# Substitutions in a minibinder against lipoprotein NlpI

The binder covered a long, mostly helical surface of lipoprotein NlpI from Methanothrix. Its first two helices lay against a largely nonpolar patch bordered by charged side chains, and its tail ran across a more polar stretch toward the target's N-terminus. All structures and binding outcomes described here were computed, and none was measured.

Target sequence: MDSKVRVMVHRGIDLVKQGRFEEALSLYDQALSIAPEYADAWNNRGVALYRLDRPDDALESYDKALSIDPHNLDALRNMAFVLRSEGRLDEALVFYNAVVEETGEAADRESQATVLVGLGRLEEAVEALHMAYEQRPHPRFKEEIAAVIGMIQALKEGSGTATPIKD

Starting binder, 71 residues: MKKEELKKILEELQKEFVELLKKGDDNSKEVAKILDRYFEVLIEYVSLNDNDYDEYFNLFTVRVSDSDDDE

A model of the two together, with the target as the first chain:
């Protein structure tokens, strides 16, 4: 059960690359009506929905992909990204942690660190970026580490660790 | 110079971000927007010293899947 459905999904991918998101969504829905357990099609449907500014529908589609294949890395990354863009940072971190556990890739650790920064978990973000640099010593990660260290210092100065009046 | 201009923008965004963290409000969407702007500017700032444009910026996009796990 694959050749017609796979052709439809590949055409949908090409339509997404062309910015034709409604047409891609229609093809993915047709493919899924034939093969409802095709995780890549659910993920790619979510991509089209996100591009159409329908983030809640996109998350639902990614969730379907993950219910079929919990190790679908693209669905994990996409879920985390959309959750991050919606400000749902604690939820996004769960998915980025799962991705990093499987891949250990510098780019995934960078994504994980951005969410950690947003949560104010700045020391953990520095550790994640340090591990990204260890795997791929790109100067971008050094600049990011310096930036996050600067944020730690700014918070310490503002919180007045030498002033015992406030908790 | 453009590099100094970007550095000032980063400093302003960092200050704004730090103030949001100090408040401890439930302002996660504002935090996410400032962070997206911050990392976008930071990547541009770094690229002025390094022509690493050959790598796709996965921080700002979603990914299609094209696997053959059903073959």
């Amino acid at each position: 059960m694959d050749s017609k459905v796979r052709v439809m999904v590949h055409r949908g991918i090409d339509l997404v690359k062309q910015g034709r998101f409604e047409e891609a969504l229609s093809l993915y829905d047709q493919a899924l009506s034939i093969a409802p357990e095709y995780a890549d099609a659910w993920n790619n449907r979510g991509v089209a929905l996100y591009r159409l500014d329908r983030p809640d529908d996109a998350l639902e589609s990614y969730d379907k992909a993950l219910s079929i294949d919990p190790h679908n890395l693209d669905a994990l990354r996409n879920m985390a990204f959309v959750l991050r863009s919606e400000g749902r940072l604690d939820e996004a971190l769960v998915f980025y942690n799962a991705v990093v556990e499987e891949t250990g890739e510098a780019a995934d650790r960078e994504s994980q660190a951005t969410v950690l920064v947003g949560l104010g978990r700045l020391e953990e973000a520095v550790e994640a970026l340090h591990m990204a640099y260890e795997q791929r010593p790109h100067p971008r990660f050094k600049e990011e580490i310096a930036a996050v260290i600067g944020m730690i210092q700014a918070l310490k100065e503002g919180s007045g660790t030498a002033t015992p009046i406030k908790d | 110079m453009k590099k100094e201009e970007l550095k000032k923008i980063l400093e302003e965004l960092q200050k704004e971000f730090v103030e949001l963290l100090k408040k401890g409000d439930d302002n996660s969407k504002e935090v996410a927007k400032i962070l997206d702007r911050y990392f976008e500017v930071l990547i541009e700032y770094v690229s002025l010293n390094d022509n690493d444009y050959d790598e796709y910026f996965n921080l700002f996009t979603v990914r299609v899947s094209d696997s053959d796990d059903d073959e």

## V18I

In the binder's first helix, V18 rested on target M151, A154 and L155. With isoleucine there, predicted affinity rose, and this became the working design. I18 kept the same partners, so its extra carbon probably filled the nonpolar patch better. Elsewhere, binder S28 gained a hydrogen bond to the backbone of target G87.

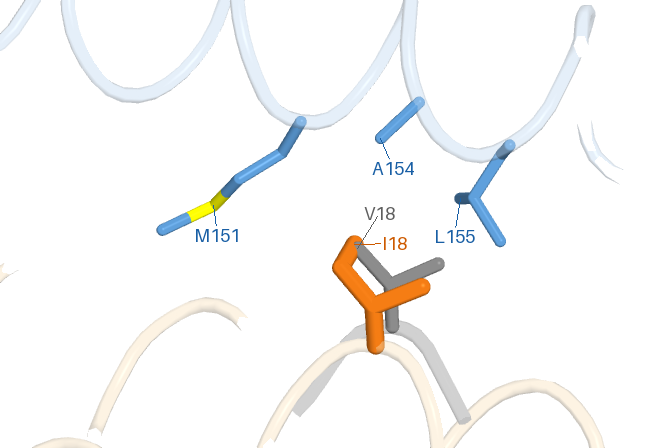
V18I beside target M151, A154 and L155, with the old side chain gray, the new one orange and target residues blue. Here and below, any dashes link polar atoms that lie close in one sampled model; the discussion ignores those that don't recur across predictions.

## F17N/S65T

Binder F17 lay on target V117 and M151, while S65, in the tail, hydrogen-bonded to target N43, N44 and D74. The pair was predicted to be severely damaging and was discarded. The binder could no longer be placed reliably on the target. Trading an aromatic ring for a small amide plausibly removed important packing, although threonine's added methyl may also have contributed.

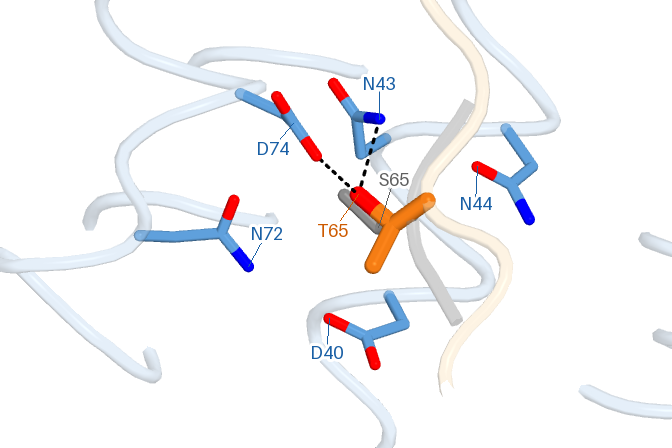
S65T with target D40, N43, N44, N72 and D74.

## L59F/D68L

In the binder's tail, L59 touched target S111 and T114, and D68 formed a salt bridge with target R6. Predicted affinity fell, leaving the working design unchanged. F59 retained a backbone hydrogen bond to target R84 and lay on E110 and T114, while L68 met target H10. Either the bulkier ring or the missing salt bridge could have been responsible.

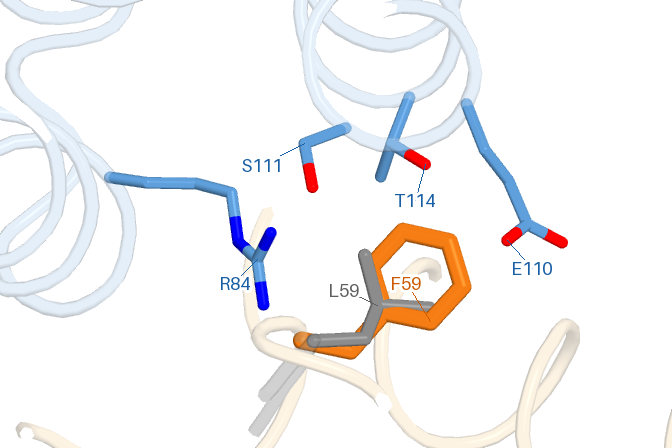
L59F with target R84, E110, S111 and T114.

## I18L/L35H

Binder I18 contacted target M151, A154 and L155, and L35, in the second helix, leaned on target V117. This design was expected to be a much weaker binder and was dropped. L18 no longer reached A154. H35 hydrogen-bonded to the backbone of target T114, but that may have been poor compensation for putting a polar ring against V117.

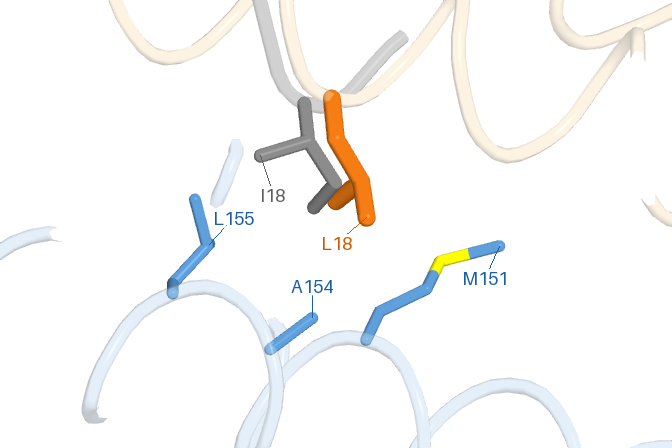
I18L with target M151, A154 and L155.

## L21A/F60V

Binder L21 sat against target G120, whereas F60 only grazed target F81 and R84. Predicted affinity fell sharply, and neither substitution was kept. A21 had no lasting partner, V60 remained marginal, and binder I18 lost contact with target L155. Shortening residue 21 probably left a gap in the helical interface, though F60V was not tested separately.

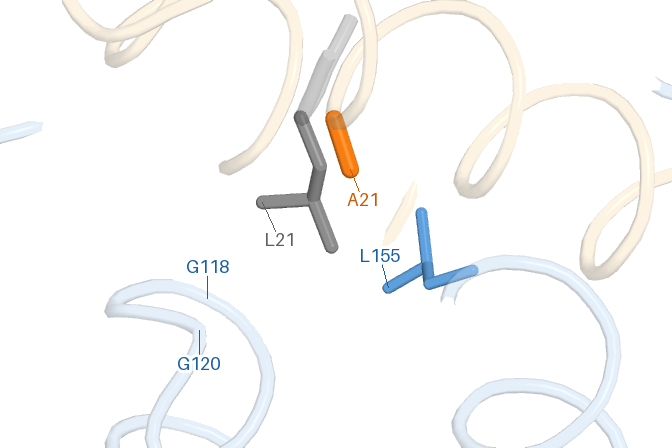
L21A with target G118, G120 and L155.

## S28A

The hydroxyl of binder S28, in the second helix, bonded to the backbone of target G87. Alanine was predicted to be damaging, so serine stayed. A28 merely brushed target G87 and L89. Because this substitution stood alone, it suggested that the hydroxyl was useful beside the target's loop.

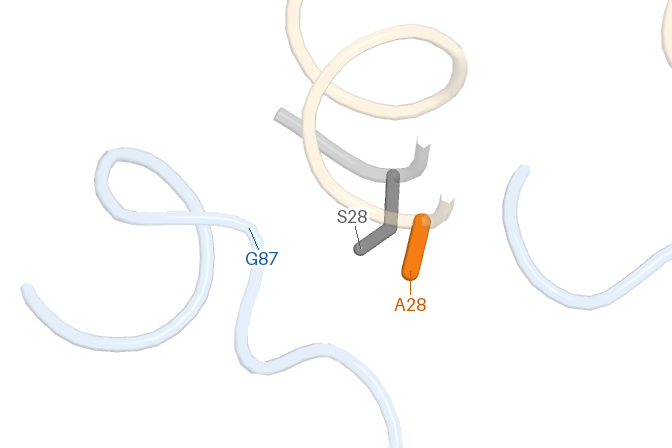
S28A beside target G87.

## D66A

Binder D66 made a hydrogen bond to target H10. Its replacement was predicted to be tolerated but brought no gain, and it was not adopted. A66 made only faint contact with target H10, I13 and D40, implying that the original bond contributed little.

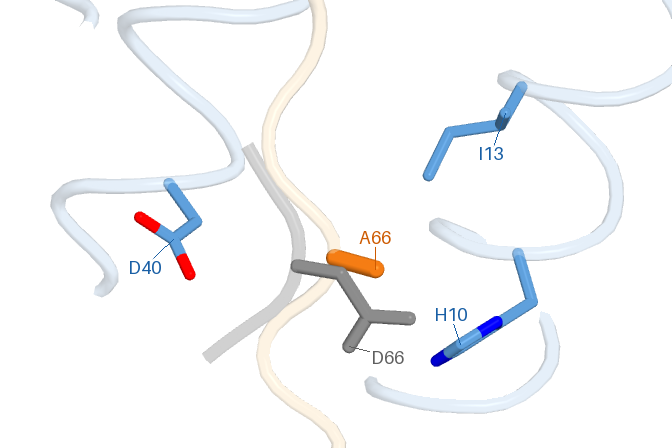
D66A with target H10, I13 and D40.

## Q14F/D36N/S65A

Binder Q14 touched target M151, D36 formed a salt bridge with target R84, and S65 bonded through its hydroxyl to target N43 and D74. The combination was expected to be a weaker binder and was set aside. F14 spread over target G150, M151 and A154, but N36 made only a neutral hydrogen bond to R84, and A65 lost the hydroxyl's bonds. The polar losses may have outweighed any packing gain.

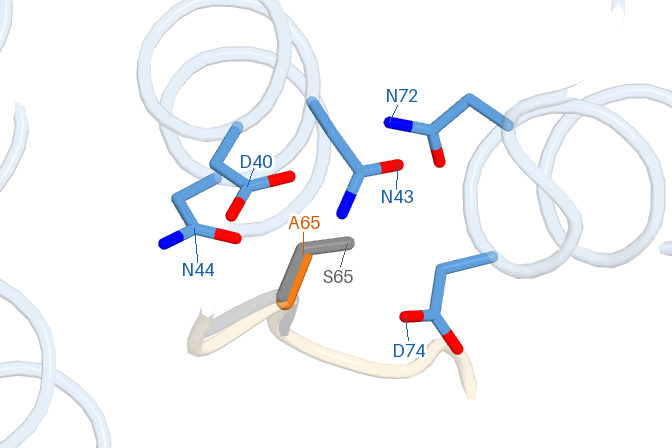
S65A with target D40, N43, N44, N72 and D74.

## F17Y/T61S/D66E

Binder F17 covered target V117 and M151, T61 skimmed target F81, and D66 bonded to target H10. Together these substitutions were predicted to be advantageous, and all entered the working design. Y17 preserved the ring's packing and added a hydrogen bond to the backbone of V117. The longer E66 lay on target I13 and formed a salt bridge with target K17, while S61 stayed peripheral. Either new polar interaction could have helped, even though binder S28 lost its hydrogen bond.

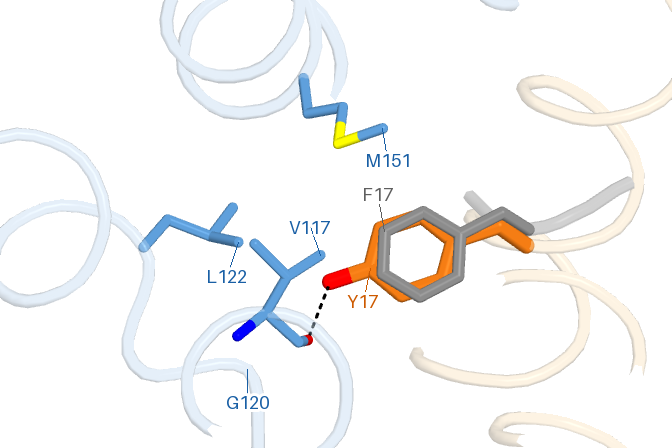
F17Y with target V117, G120, L122 and M151.

## K7E/L21M

In the binder's first helix, K7 had no steady partner and L21 met target G120. Predicted affinity rose, so both substitutions were carried forward. E7 also stayed clear of the target, M21 lightly touched target G118, L119, G120 and L155, and binder K22 gained contact with target G158. These modest changes did not clearly explain the improvement.

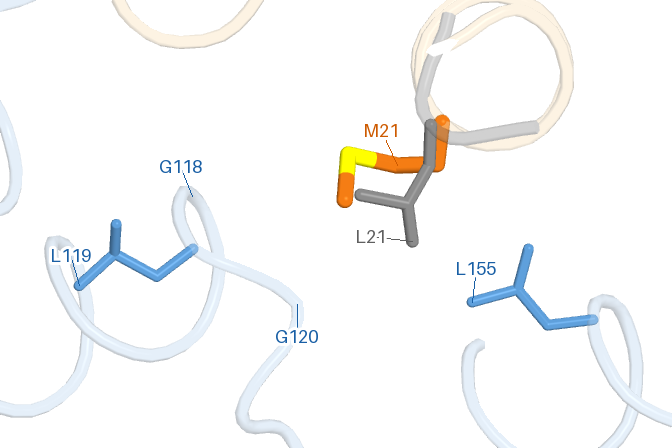
L21M with target G118, L119, G120 and L155.

## K29R/S61A

Binder K29 formed a salt bridge with target E86, and S61 lay at the edge of target F81. Predicted affinity held about level, and the working design was retained. R29 made the same salt bridge, and A61 remained marginal. Either positive side chain appeared to suit E86.

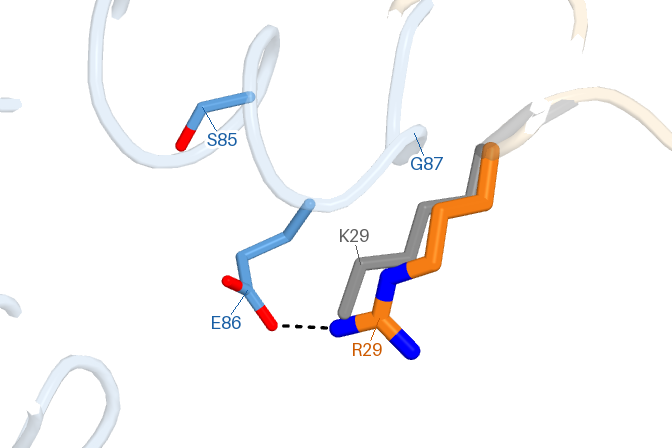
K29R with target S85, E86 and G87.

## K22A/S65N

Binder K22 touched target G158, while S65 rested on target D40 and bonded to N43, N44 and D74. The pair was predicted to be tolerated, without a benefit, and was not kept. Neither A22 nor N65 held a steady contact. The contacts did not explain why losing the serine's bonds cost so little, but the result argued against S65 being essential.

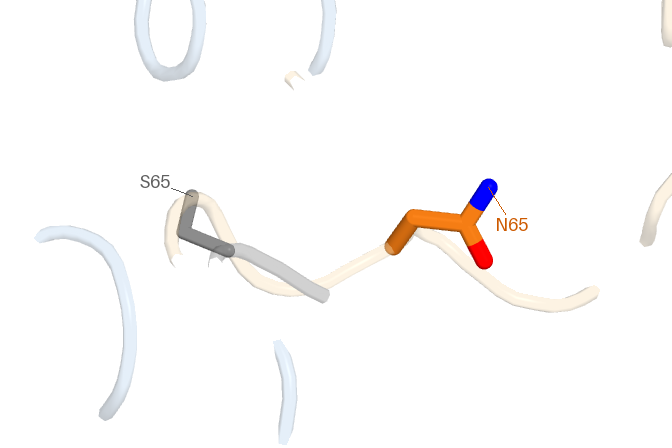
S65N, with the old binder laid onto the new pose and no target residue close enough to be drawn.

## Q14F/L35V

Binder Q14 contacted target M151, and L35 contacted target V117. This design was expected to be a stronger binder and became the working design. F14 extended across target G150, M151 and A154, where small side chains plausibly left room for a ring. V35 met target T114 and V117, and neighboring binder F39 also reached V117. Neither substitution could be credited alone, but F14's presence here suggested that its companions had caused the earlier decline with Q14F/D36N/S65A.

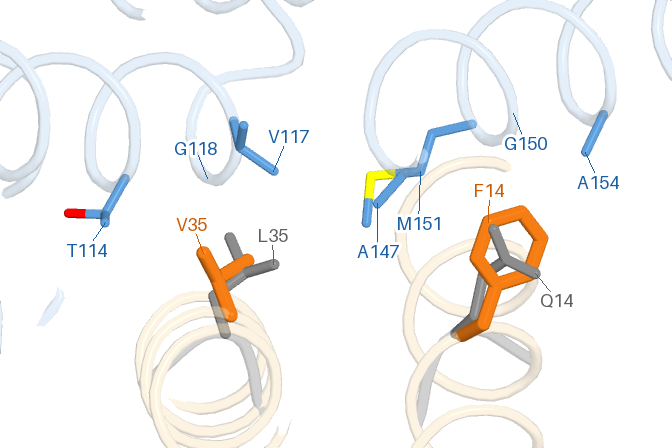
Q14F/L35V with target T114, V117, G118, A147, G150, M151 and A154.

## Y17F/L42F

Binder Y17 lay on target V117 and M151 and bonded to the V117 backbone, while L42 rested on target E143 and E144. The substitutions were predicted to be damaging and were rejected. F17 kept the packing without the hydrogen bond, and F42 additionally touched target A147. The result fitted a useful role for the tyrosine hydroxyl, although the larger ring at 42 could also have been at fault.

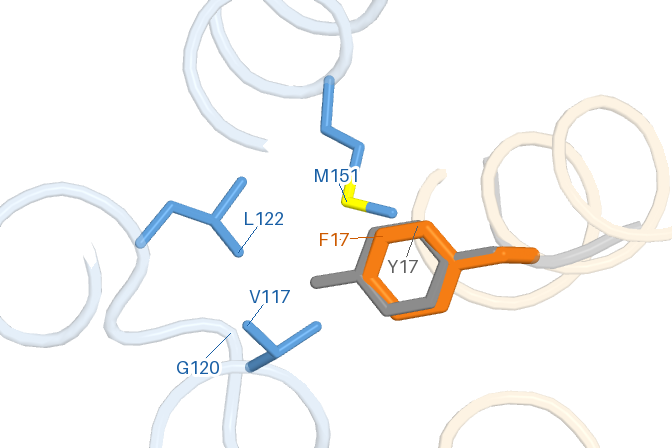
Y17F with target V117, G120, L122 and M151.

## Y56E

Binder Y56, in the tail, had no persistent target contact. Glutamate left predicted affinity essentially unchanged and was not adopted. E56 only grazed target A107 and R136, apparently too loosely to benefit from the arginine's positive charge.

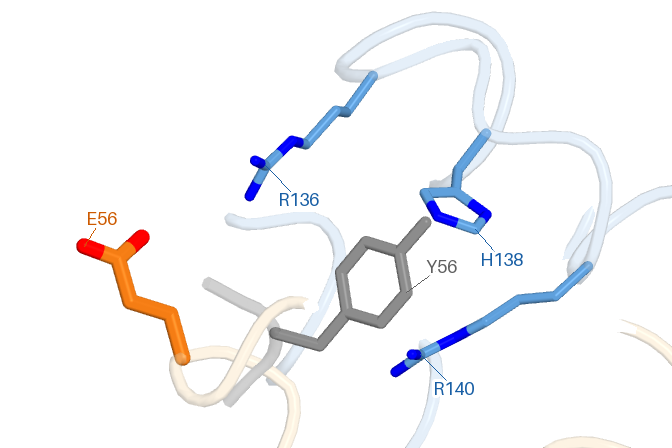
Y56E with target R136, H138 and R140.

## V62P/S67D

Binder V62 nestled among target V47, Y50, N78 and F81, while S67 brushed target R6, H10 and D40. The design was expected to bind about as well as the working design, which was retained. P62 kept the valine's partners, and D67 formed a salt bridge with R6. Binder V64 lost contact with target N44, so small gains and losses may have canceled.

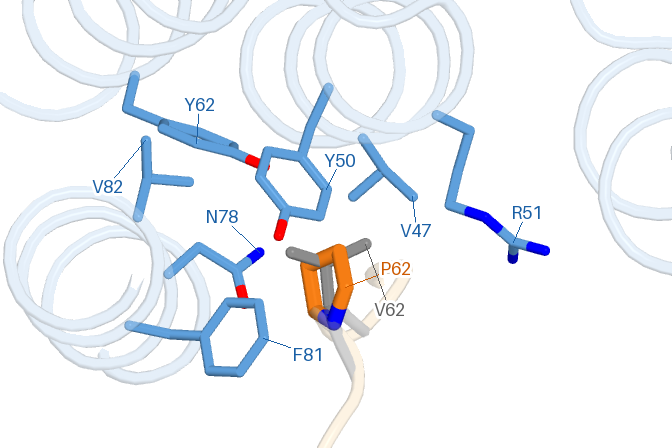
V62P with target V47, Y50, R51, Y62, N78, F81 and V82.

## The resulting binder

The best design carried K7E/Q14F/F17Y/V18I/L21M/L35V/T61S/D66E and was expected to be a much stronger binder than the starting sequence, with a confidently modeled interface.

Final binder: MKKEELEKILEELFKEYIELMKKGDDNSKEVAKIVDRYFEVLIEYVSLNDNDYDEYFNLFSVRVSESDDDE

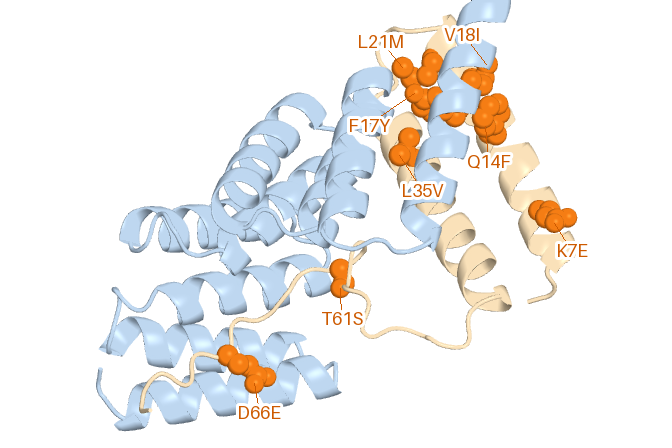
The final complex, with the target pale blue, the binder pale orange and side chains that differ from the start as orange spheres.

## What the target wants from a binder

The predictions favored nonpolar coverage of the target surface around V117, M151, A154 and L155. On the binder, this meant aromatic rings at 14 and 17, preferably tyrosine at 17, isoleucine at 18, a long nonpolar side chain at 21 and a compact one at 35. Binder Y38, F39, L42, I43 and V46 extended the packing, though most were never varied.

Around that core, the favored designs had serine at binder position 28 near target G87, a positive residue at 29 for target E86, and acidic residues at 36 and 66 for target R84 and K17. In the tail, valine or proline at 62 suited the site between target V47 and F81, while 56 and 61 appeared permissive.

The predictions argued most strongly against designs with a polar replacement at 17 or 35, or alanine at 21, although each came with a second substitution. Designs with phenylalanine at 42 or 59 also fared poorly, with the same caveat. A new hydrogen bond or salt bridge did not by itself ensure higher predicted affinity.